# Substitutions in a minibinder against a DUF262 domain-containing protein

Target, a DUF262 domain-containing protein: MTVSVAICSVADLLTGKQIKIGTCDTINSNFSIPEYQRPYIWQDRQIARLLKDIAEHQAHSSTMAYYLGSVILHADGESLNIIDGQQRLTTLALMAHLNGQFTDFSMHYSSPISQRQIVHNLAWLKQHSGEWLELIDFNLLQFSLVITRSEDQAYQFLKLKILEVYV

Starting binder: SKKRRNKEAFDKLYNQLQILVDEARDEKDEGNKAAAKAILKQMVKLIEDYLDRMDKAGDDSDDVKERKQFAREVLALVKKKAKQ

This is the structural model for those sequences.
């Protein structure tokens, strides 16, 4: 099965622009979250760690793009289902929402677990806006989009992440 | 349905493993080897619990067999990393 990869900024991703993959393919950034499979569960400490990592990168190079990792997508007909990267992308979308940016971007969460976490994290982000408002530049934050029509192949990327852990 | 519940159980495991592997990498990058190892051991426990539940359920469908095989392969990788 063929895997397609594109590098894109968070700004481009949240705008809903068509993203070119190689010479022939494009996608829209209209993503689906399978309702039963992926609650949003990031807590204060994951958000704080994301902000710490971005701040450390910017202290070394404030004009260079920061790579946030991968968003892994299963293309199922016309749907793009998020297999990995949903927590980070959702968190960035919440920040964008609070800052009045990219208002057409949406991710639908029906799980009560996700809905409660979204409410909590919005409150936390609002309370801590001094820590991130000047730090976050959505044009300088990047994801690698990894796209496959094979759901099983998308799950295999977990193995690569495990191999990258040096204990 | 049983098929839907089996898929949900697998996807819950997968999401939990994604979160934990990121946390393990973060702890390792900060030099906290014991914390990273503890997280890898949490991953082992989650995978073993999933496999035990699916074994006890006795479902021989191809989807369940494939998910169990994937889980065994991930388990082997995590165990190897937890020993390092």
């Amino acid at each position: 099965m063929t895997v397609s990869v594109a590098i894109c900024s968070v700004a481009d991703l949240l705008t809903g622009k068509q993203i070119k993959i190689g010479t022939c393919d494009t996608i829209n950034s209209n993503f689906s979250i399978p309702e039963y499979q992926r609650p949003y569960i990031w807590q204060d400490r994951q958000i704080a760690r994301l902000l710490k990592d971005i701040a450390e990168h910017q202290a070394h190079s404030s004009t260079m793009a920061y790579y946030l990792g991968s968003v892994i997508l299963h293309a199922d007909g016309e749907s793009l289902n998020i297999i990995d990267g949903q927590q980070r992308l959702t968190t960035l979308a919440l920040m964008a929402h609070l800052n009045g940016q990219f208002t057409d971007f949406s991710m639908h969460y029906s799980s009560p677990i996700s809905q409660r976490q979204i409410v909590h994290n919005l409150a936390w982000l609002k309370q801590h806006s001094g820590e991130w408002l000047e730090l976050i530049d959505f044009n300088l934050l990047q994801f690698s989009l990894v796209i496959t029509r094979s759901e099983d192949q998308a799950y295999q990327f977990l193995k690569l992440k495990i191999l990258e852990v040096y204990v | 349905s049983k098929k839907r519940r089996n898929k949900e159980a697998f996807d819950k495991l997968y999401n939990q493993l994604q979160i934990l592997v990121d946390e393990a990498r973060d702890e390792k990058d900060e030099g906290n080897k014991a914390a990273a190892k503890a997280i890898l051991k949490q991953m082992v426990k989650l995978i073993e619990d999933y496999l035990d539940r699916m074994d006890k359920a006795g479902d021989d469908s191809d989807d369940v067999k494939e998910r169990k095989q994937f889980a065994r392969e991930v388990l082997a990788l995590v165990k190897k990393k937890a020993k390092q």

All structures and outcomes described here are computational predictions, not laboratory measurements.

## K81L

K81L is predicted to be neutral relative to the template, the best design so far, which remains the starting binder. Binder Lys81 lies against target Ile162, Leu163 and Val165 and hydrogen-bonds to the backbone of the latter two. Leucine loses those bonds but touches target Ile162 and Tyr166, which may compensate.

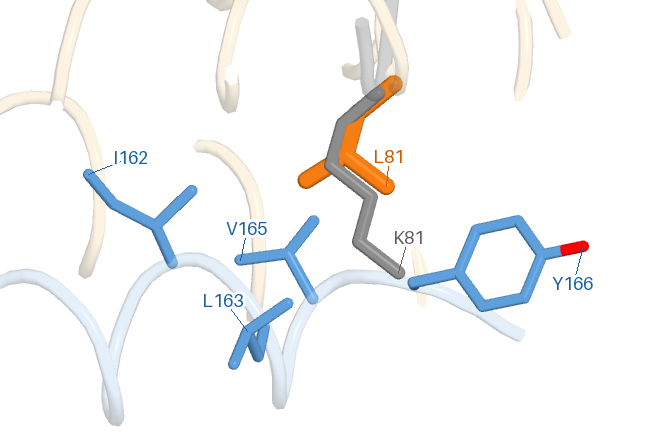
K81L near target Ile162, Leu163, Val165 and Tyr166, with the old side chain gray, the new one orange and the target blue. Here and below, any dashes link polar atoms that lie close in one sampled model; the discussion ignores those that don't recur across predictions.

## K28R

K28R makes no appreciable predicted difference and is not kept. Arginine preserves the lysine's contact with target Tyr166 and adds a hydrogen bond to the backbone of target Glu164, while binder Lys81 loses its packing against target Val165.

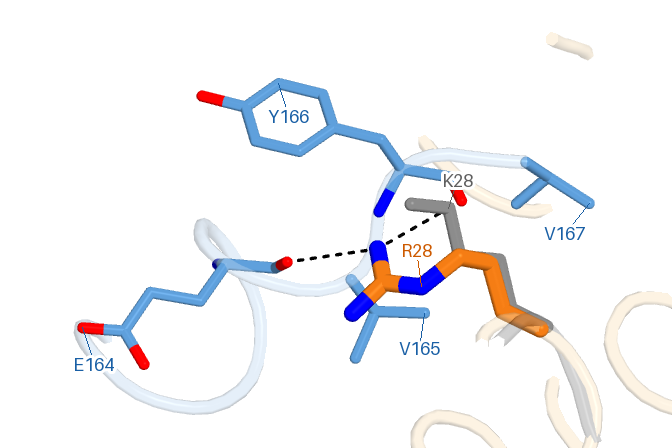
K28R beside target Glu164 and Tyr166.

## E23D, A24L and K28P

The predicted effect of E23D, A24L and K28P is strongly negative. In the template, binder Glu23 engages target Arg45 and Gln46, binder Ala24 grazes target Val165, and binder Lys28 meets target Tyr166. The new design cannot be placed reliably. Proline may disrupt the binder's first helix, although its effect is not isolated.

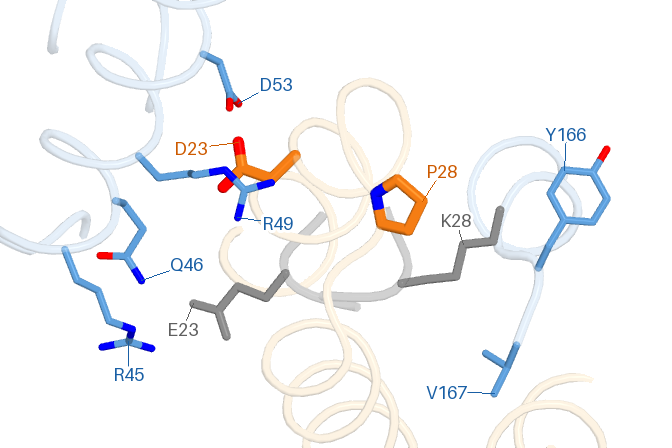
K28P and E23D with target Arg45, Gln46 and Tyr166.

## D22F

D22F is predicted to be strongly deleterious. Binder Asp22, in the first helix, forms salt bridges with target Arg88 and Lys161, which a bulky, uncharged ring cannot replace. Their loss may explain why no credible complex emerges.

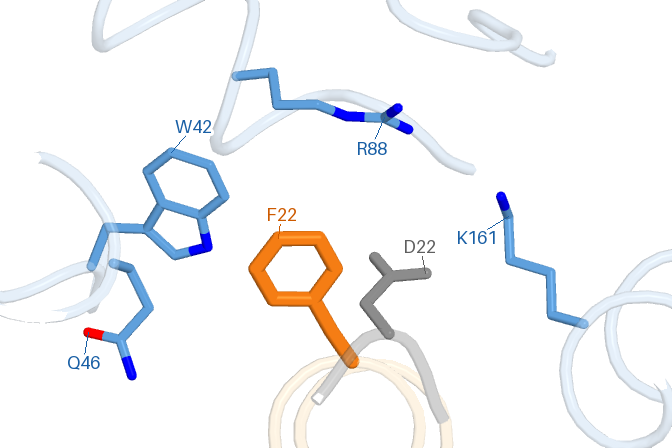
D22F near target Arg88 and Lys161.

## N15D

N15D is predicted to be neutral, so the template stands. Binder Asn15 hydrogen-bonds to target Arg38 and the Gln37 backbone. Aspartate still rests against Arg38 and replaces these bonds with a salt bridge to it, apparently an even exchange.

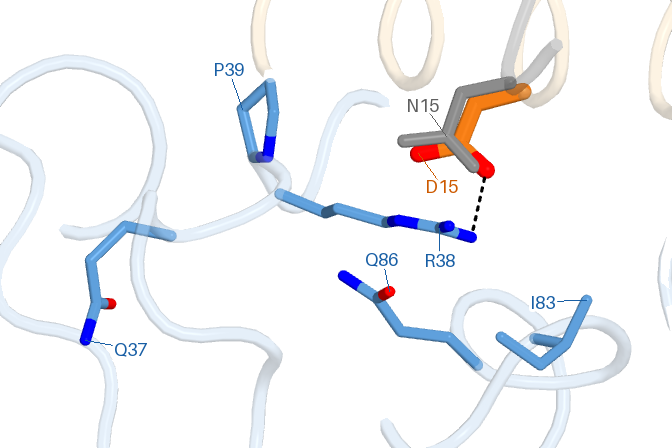
N15D beside target Gln37 and Arg38.

## Q18V, R25E and E73R

Together, Q18V, R25E and E73R have a negative predicted effect. Binder Gln18 contacts target Asp84 and Leu158 and hydrogen-bonds to Lys161, whereas the shorter valine hardly reaches the target. Binder Glu25 removes a positive charge near target Lys161 and touches Val165. Binder Arg73 trades a salt bridge with target Lys159 for one with Asp152. The binder also shifts, and no single substitution can be blamed.

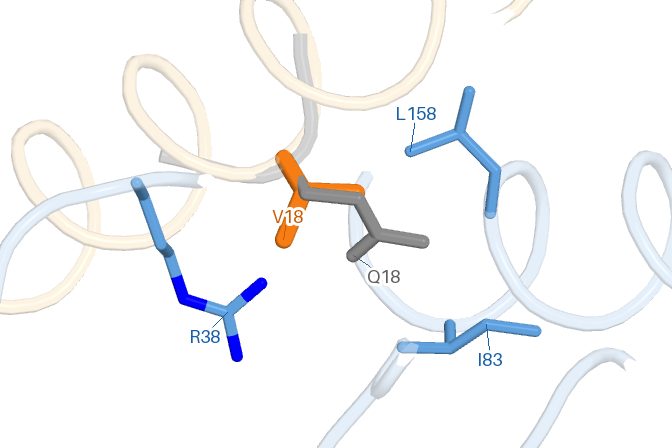
Q18V with target Arg38, Ile83 and Leu158.

## A24D

For A24D, the predicted effect is strongly negative. Binder Ala24 only brushes target Val165, so lost contacts do not explain why the design lacks a reliable placement. The site may tolerate neither added bulk nor charge.

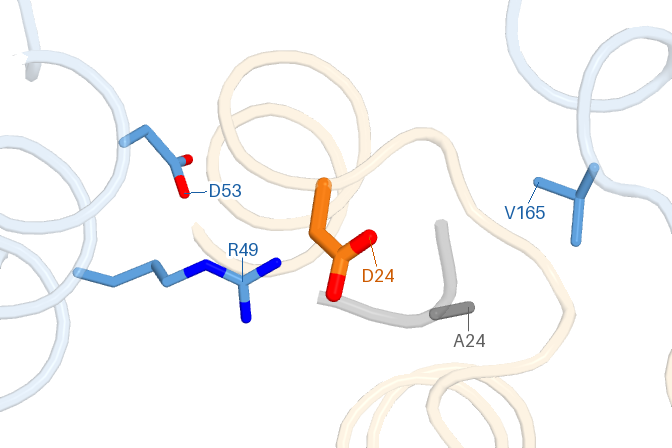
A24D near target Arg49, Asp53 and Val165.

## R25T, K37N and E73R

Combining R25T, K37N and E73R is predicted to be strongly deleterious. Binder Arg25 sits near the like-charged target Lys161, binder Lys37 scarcely meets target Val167, and binder Glu73 pairs with target Lys159. The new contacts are too uncertain to read. E73R again appears in a poorer design, but not alone.

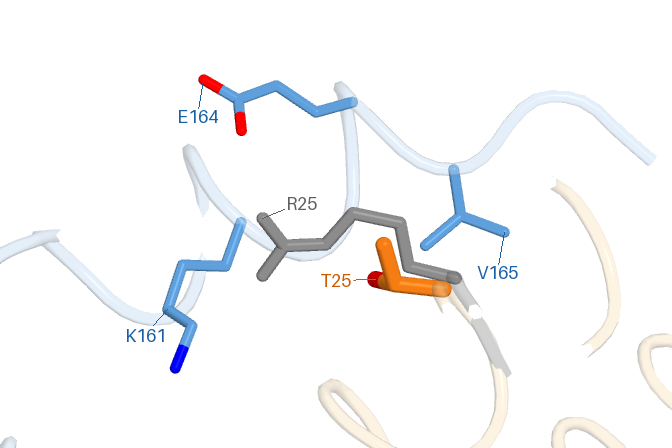
R25T with target Lys161, Glu164 and Val165.

## D22K

D22K has a large negative predicted effect. It puts a positive charge where binder Asp22 pairs with target Arg88 and Lys161, and no dependable complex results. Taken with D22F, this suggests that the site needs an acidic side chain.

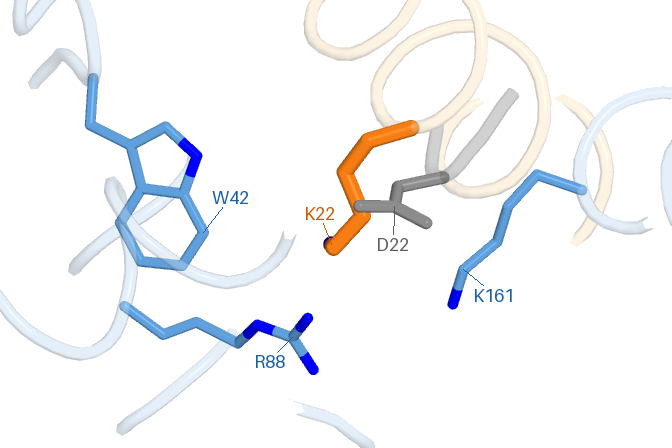
D22K near target Trp42, Arg88 and Lys161.

## Y14S, E73K and K81A

Jointly, Y14S, E73K and K81A are predicted to be strongly deleterious, and the binder's position becomes uncertain. Serine cannot fill the space that binder Tyr14 occupies against target Ile83, Tyr155 and Leu158. Binder Lys73 reverses the charge facing target Lys159, and Ala81 lacks the reach of the lysine it replaces. Any of these could contribute.

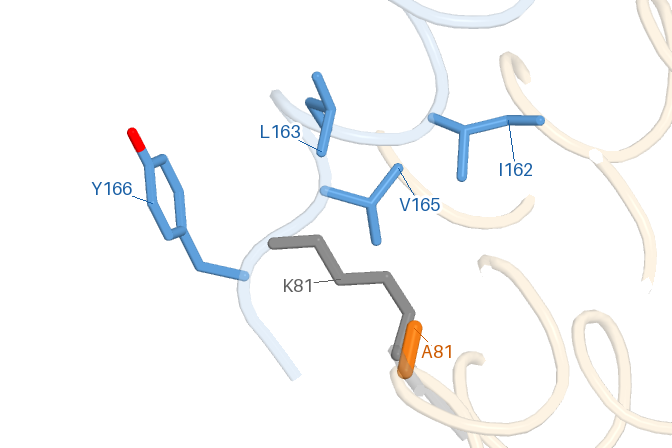
K81A with target Ile162, Leu163 and Val165.

## E8K

E8K is predicted to be neutral and is not carried forward. Binder Glu8 leans on target Tyr36, while lysine finds no consistent partner. The salt bridge from binder Asp26 to target Arg49 also disappears, so both contacts seem dispensable.

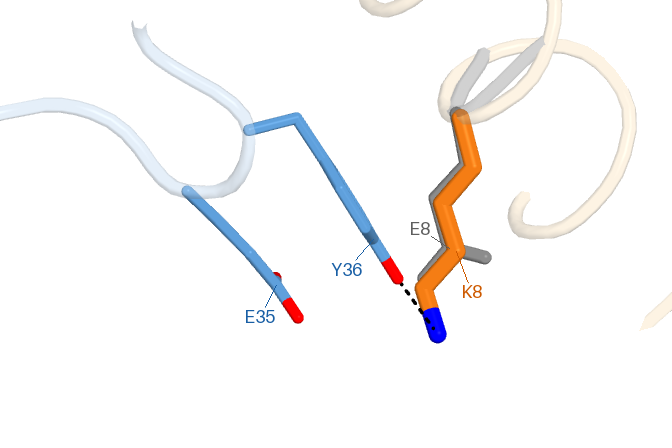
E8K beside target Glu35 and Tyr36.

## V21D

The predicted effect of V21D is strongly negative. Binder Val21 nestles against target Lys161 and Ile162, whereas the aspartate design has no well-defined bound position. Burying a carboxylate beside Ile162 probably costs more than the nearby lysine can repay.

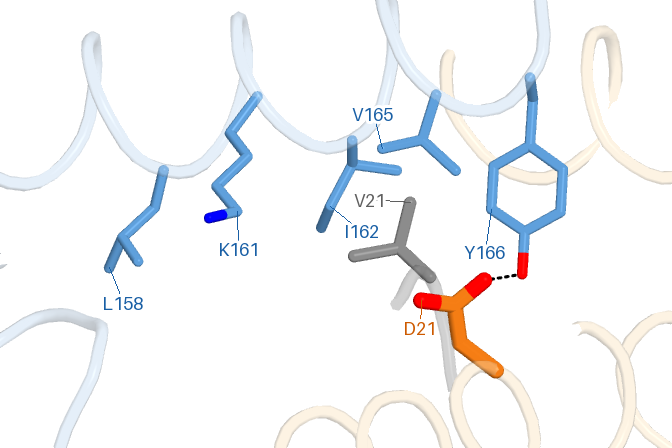
V21D among target Leu158, Lys161 and Ile162.

## A24E, R25K and D26S

A24E, R25K and D26S together have a large negative predicted effect, leaving no trustworthy complex. R25K keeps the positive charge near target Lys161, and D26S removes a salt bridge to target Arg49 that the E8K design does without. Given the result for A24D, the acid at binder position 24 is a plausible cause, though it is not isolated here.

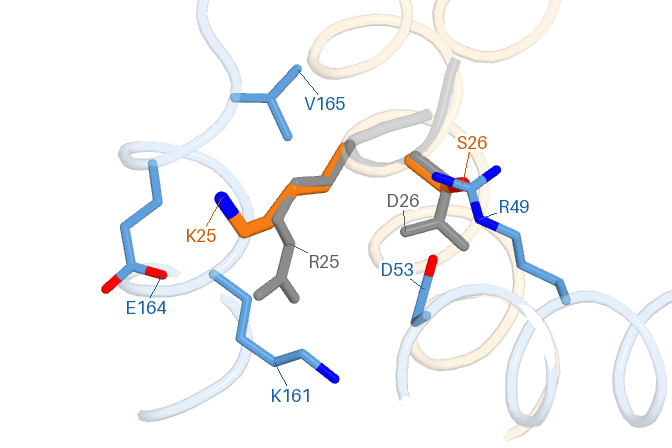
D26S and R25K with target Arg49, Asp53 and Lys161.

## F70S

F70S is predicted to be deleterious. Phe70, in the binder's third helix, lies across target Tyr155, Gln156, Leu158 and Lys159, while serine only skims Lys159. The binder shifts, and its Ile19 parts from target Ile41. The broad nonpolar ring probably helps seat the binder on the target helix.

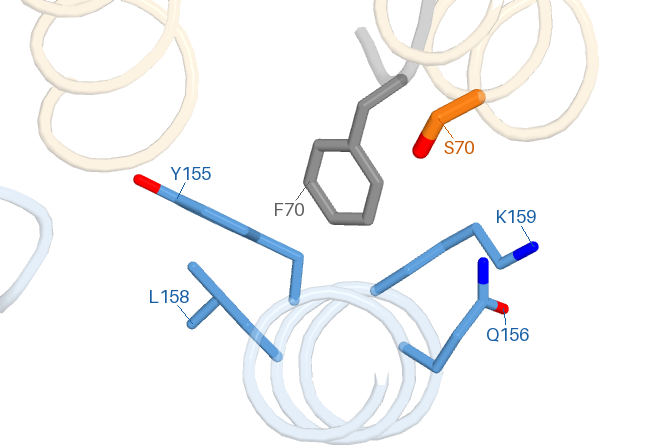
F70S beside target Tyr155, Gln156, Leu158 and Lys159.

## D11L

D11L is predicted to be beneficial, and this design becomes the template. Binder Asp11 touches target Gln37 and hydrogen-bonds to Tyr155. Leucine instead settles against target Tyr36 and Tyr155, suggesting that these aromatic surroundings suit a nonpolar side chain better than a charged one.

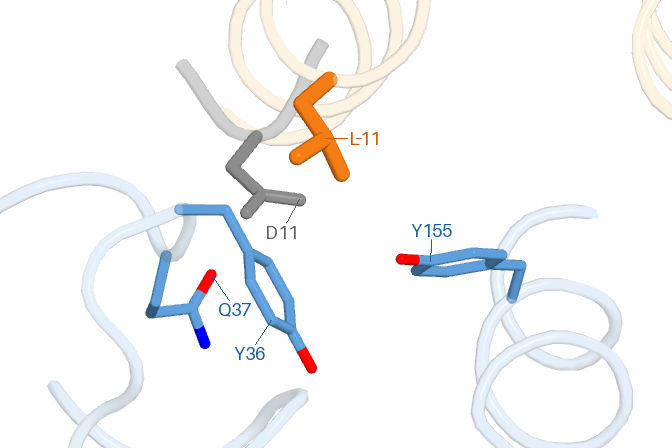
D11L near target Tyr36, Gln37 and Tyr155.

## Y14E, V21A and E30Q

On the new template, the predicted effect of Y14E, V21A and E30Q is strongly negative, and the design cannot be positioned with confidence. Y14E places a charge where the ring meets target Ile83, Tyr155 and Leu158. V21A shortens the side chain facing target Lys161 and Ile162, and E30Q removes the charge paired with target Arg49. Lost nonpolar packing is a likely cause, but the three effects cannot be separated.

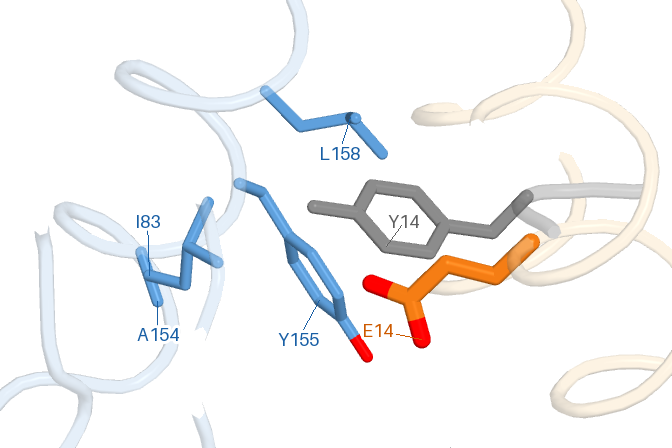
Y14E among target Ile83, Ala154, Tyr155 and Leu158.

## Q18F, I19D and E66R

The predicted effect of Q18F, I19D and E66R is strongly positive, and all three join the template. Binder Phe18 gives up the glutamine's hydrogen bond to target Lys161 but contacts target Ile72, Ile83, Asp84, Phe157, Leu158 and Lys161. It appears to fill a largely nonpolar pocket that valine is too short to occupy.

Binder Ile19 rests on target Arg38 and Ile41, whereas Asp19 forms a salt bridge with Arg38 and a hydrogen bond with target Gln86, despite lying near target Asp84. At binder position 66, a glutamate close to the like-charged target Asp152 gives way to an arginine paired with target Glu151. Elsewhere, binder Arg4 and Lys7 gain salt bridges to target Asp76, with Lys7 leaving Glu151. Each substitution could help, but none is tested alone.

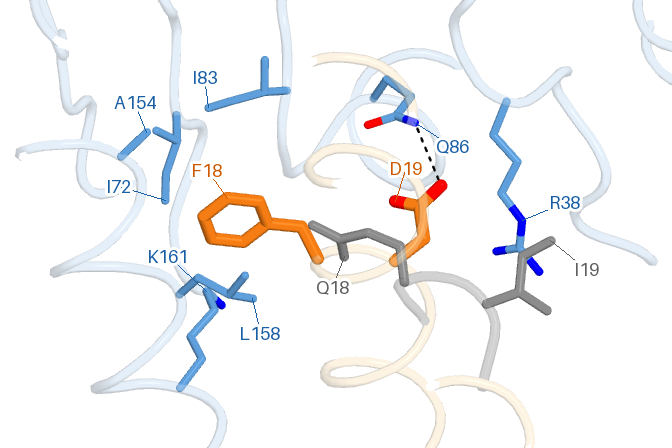
Q18F and I19D with target Arg38, Ile72, Ile83, Gln86, Leu158 and Lys161.

## Final design

The best design carries D11L, Q18F, I19D and E66R, and its predicted interface is far better than that of the starting binder.

Final binder: SKKRRNKEAFLKLYNQLFDLVDEARDEKDEGNKAAAKAILKQMVKLIEDYLDRMDKAGDDSDDVKRRKQFAREVLALVKKKAKQ

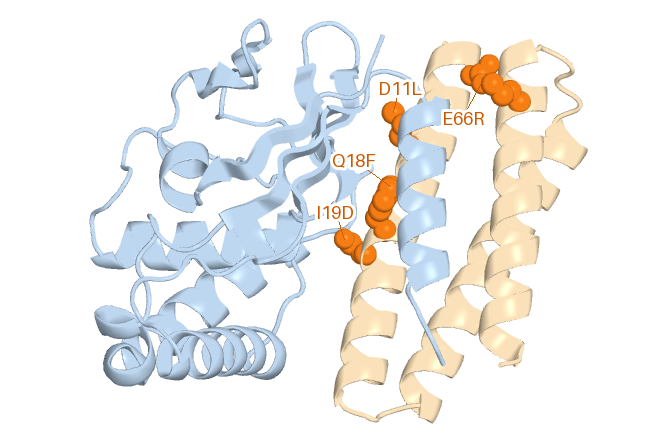
The final complex, with the target pale blue, the binder pale orange and the substituted side chains as orange spheres.

## What the predictions favor

The predictions favor a nonpolar binder face against the target helix bearing Tyr155, Leu158 and Ile162. That face has aromatic rings at binder positions 14, 18 and 70 and valine at 21, with leucine at 11 extending it toward target Tyr36. Single substitutions support positions 11, 21 and 70, while the evidence for 14 and 18 comes from combined changes.

Around this face, they favor complementary charges, most clearly binder Asp22 beside target Lys161. An acid at binder position 19 facing target Arg38 and a base at 66 facing target Glu151 may also help. Binder positions 8, 15, 28 and 81 each tolerate the single substitution tried.

The predictions argue against replacing binder Asp22 with an aromatic or basic residue, placing an acid at 21 or 24, or shrinking Phe70. With less certainty, they also disfavor removing the Tyr14 ring, enlarging Ala24 or putting proline in the first helix.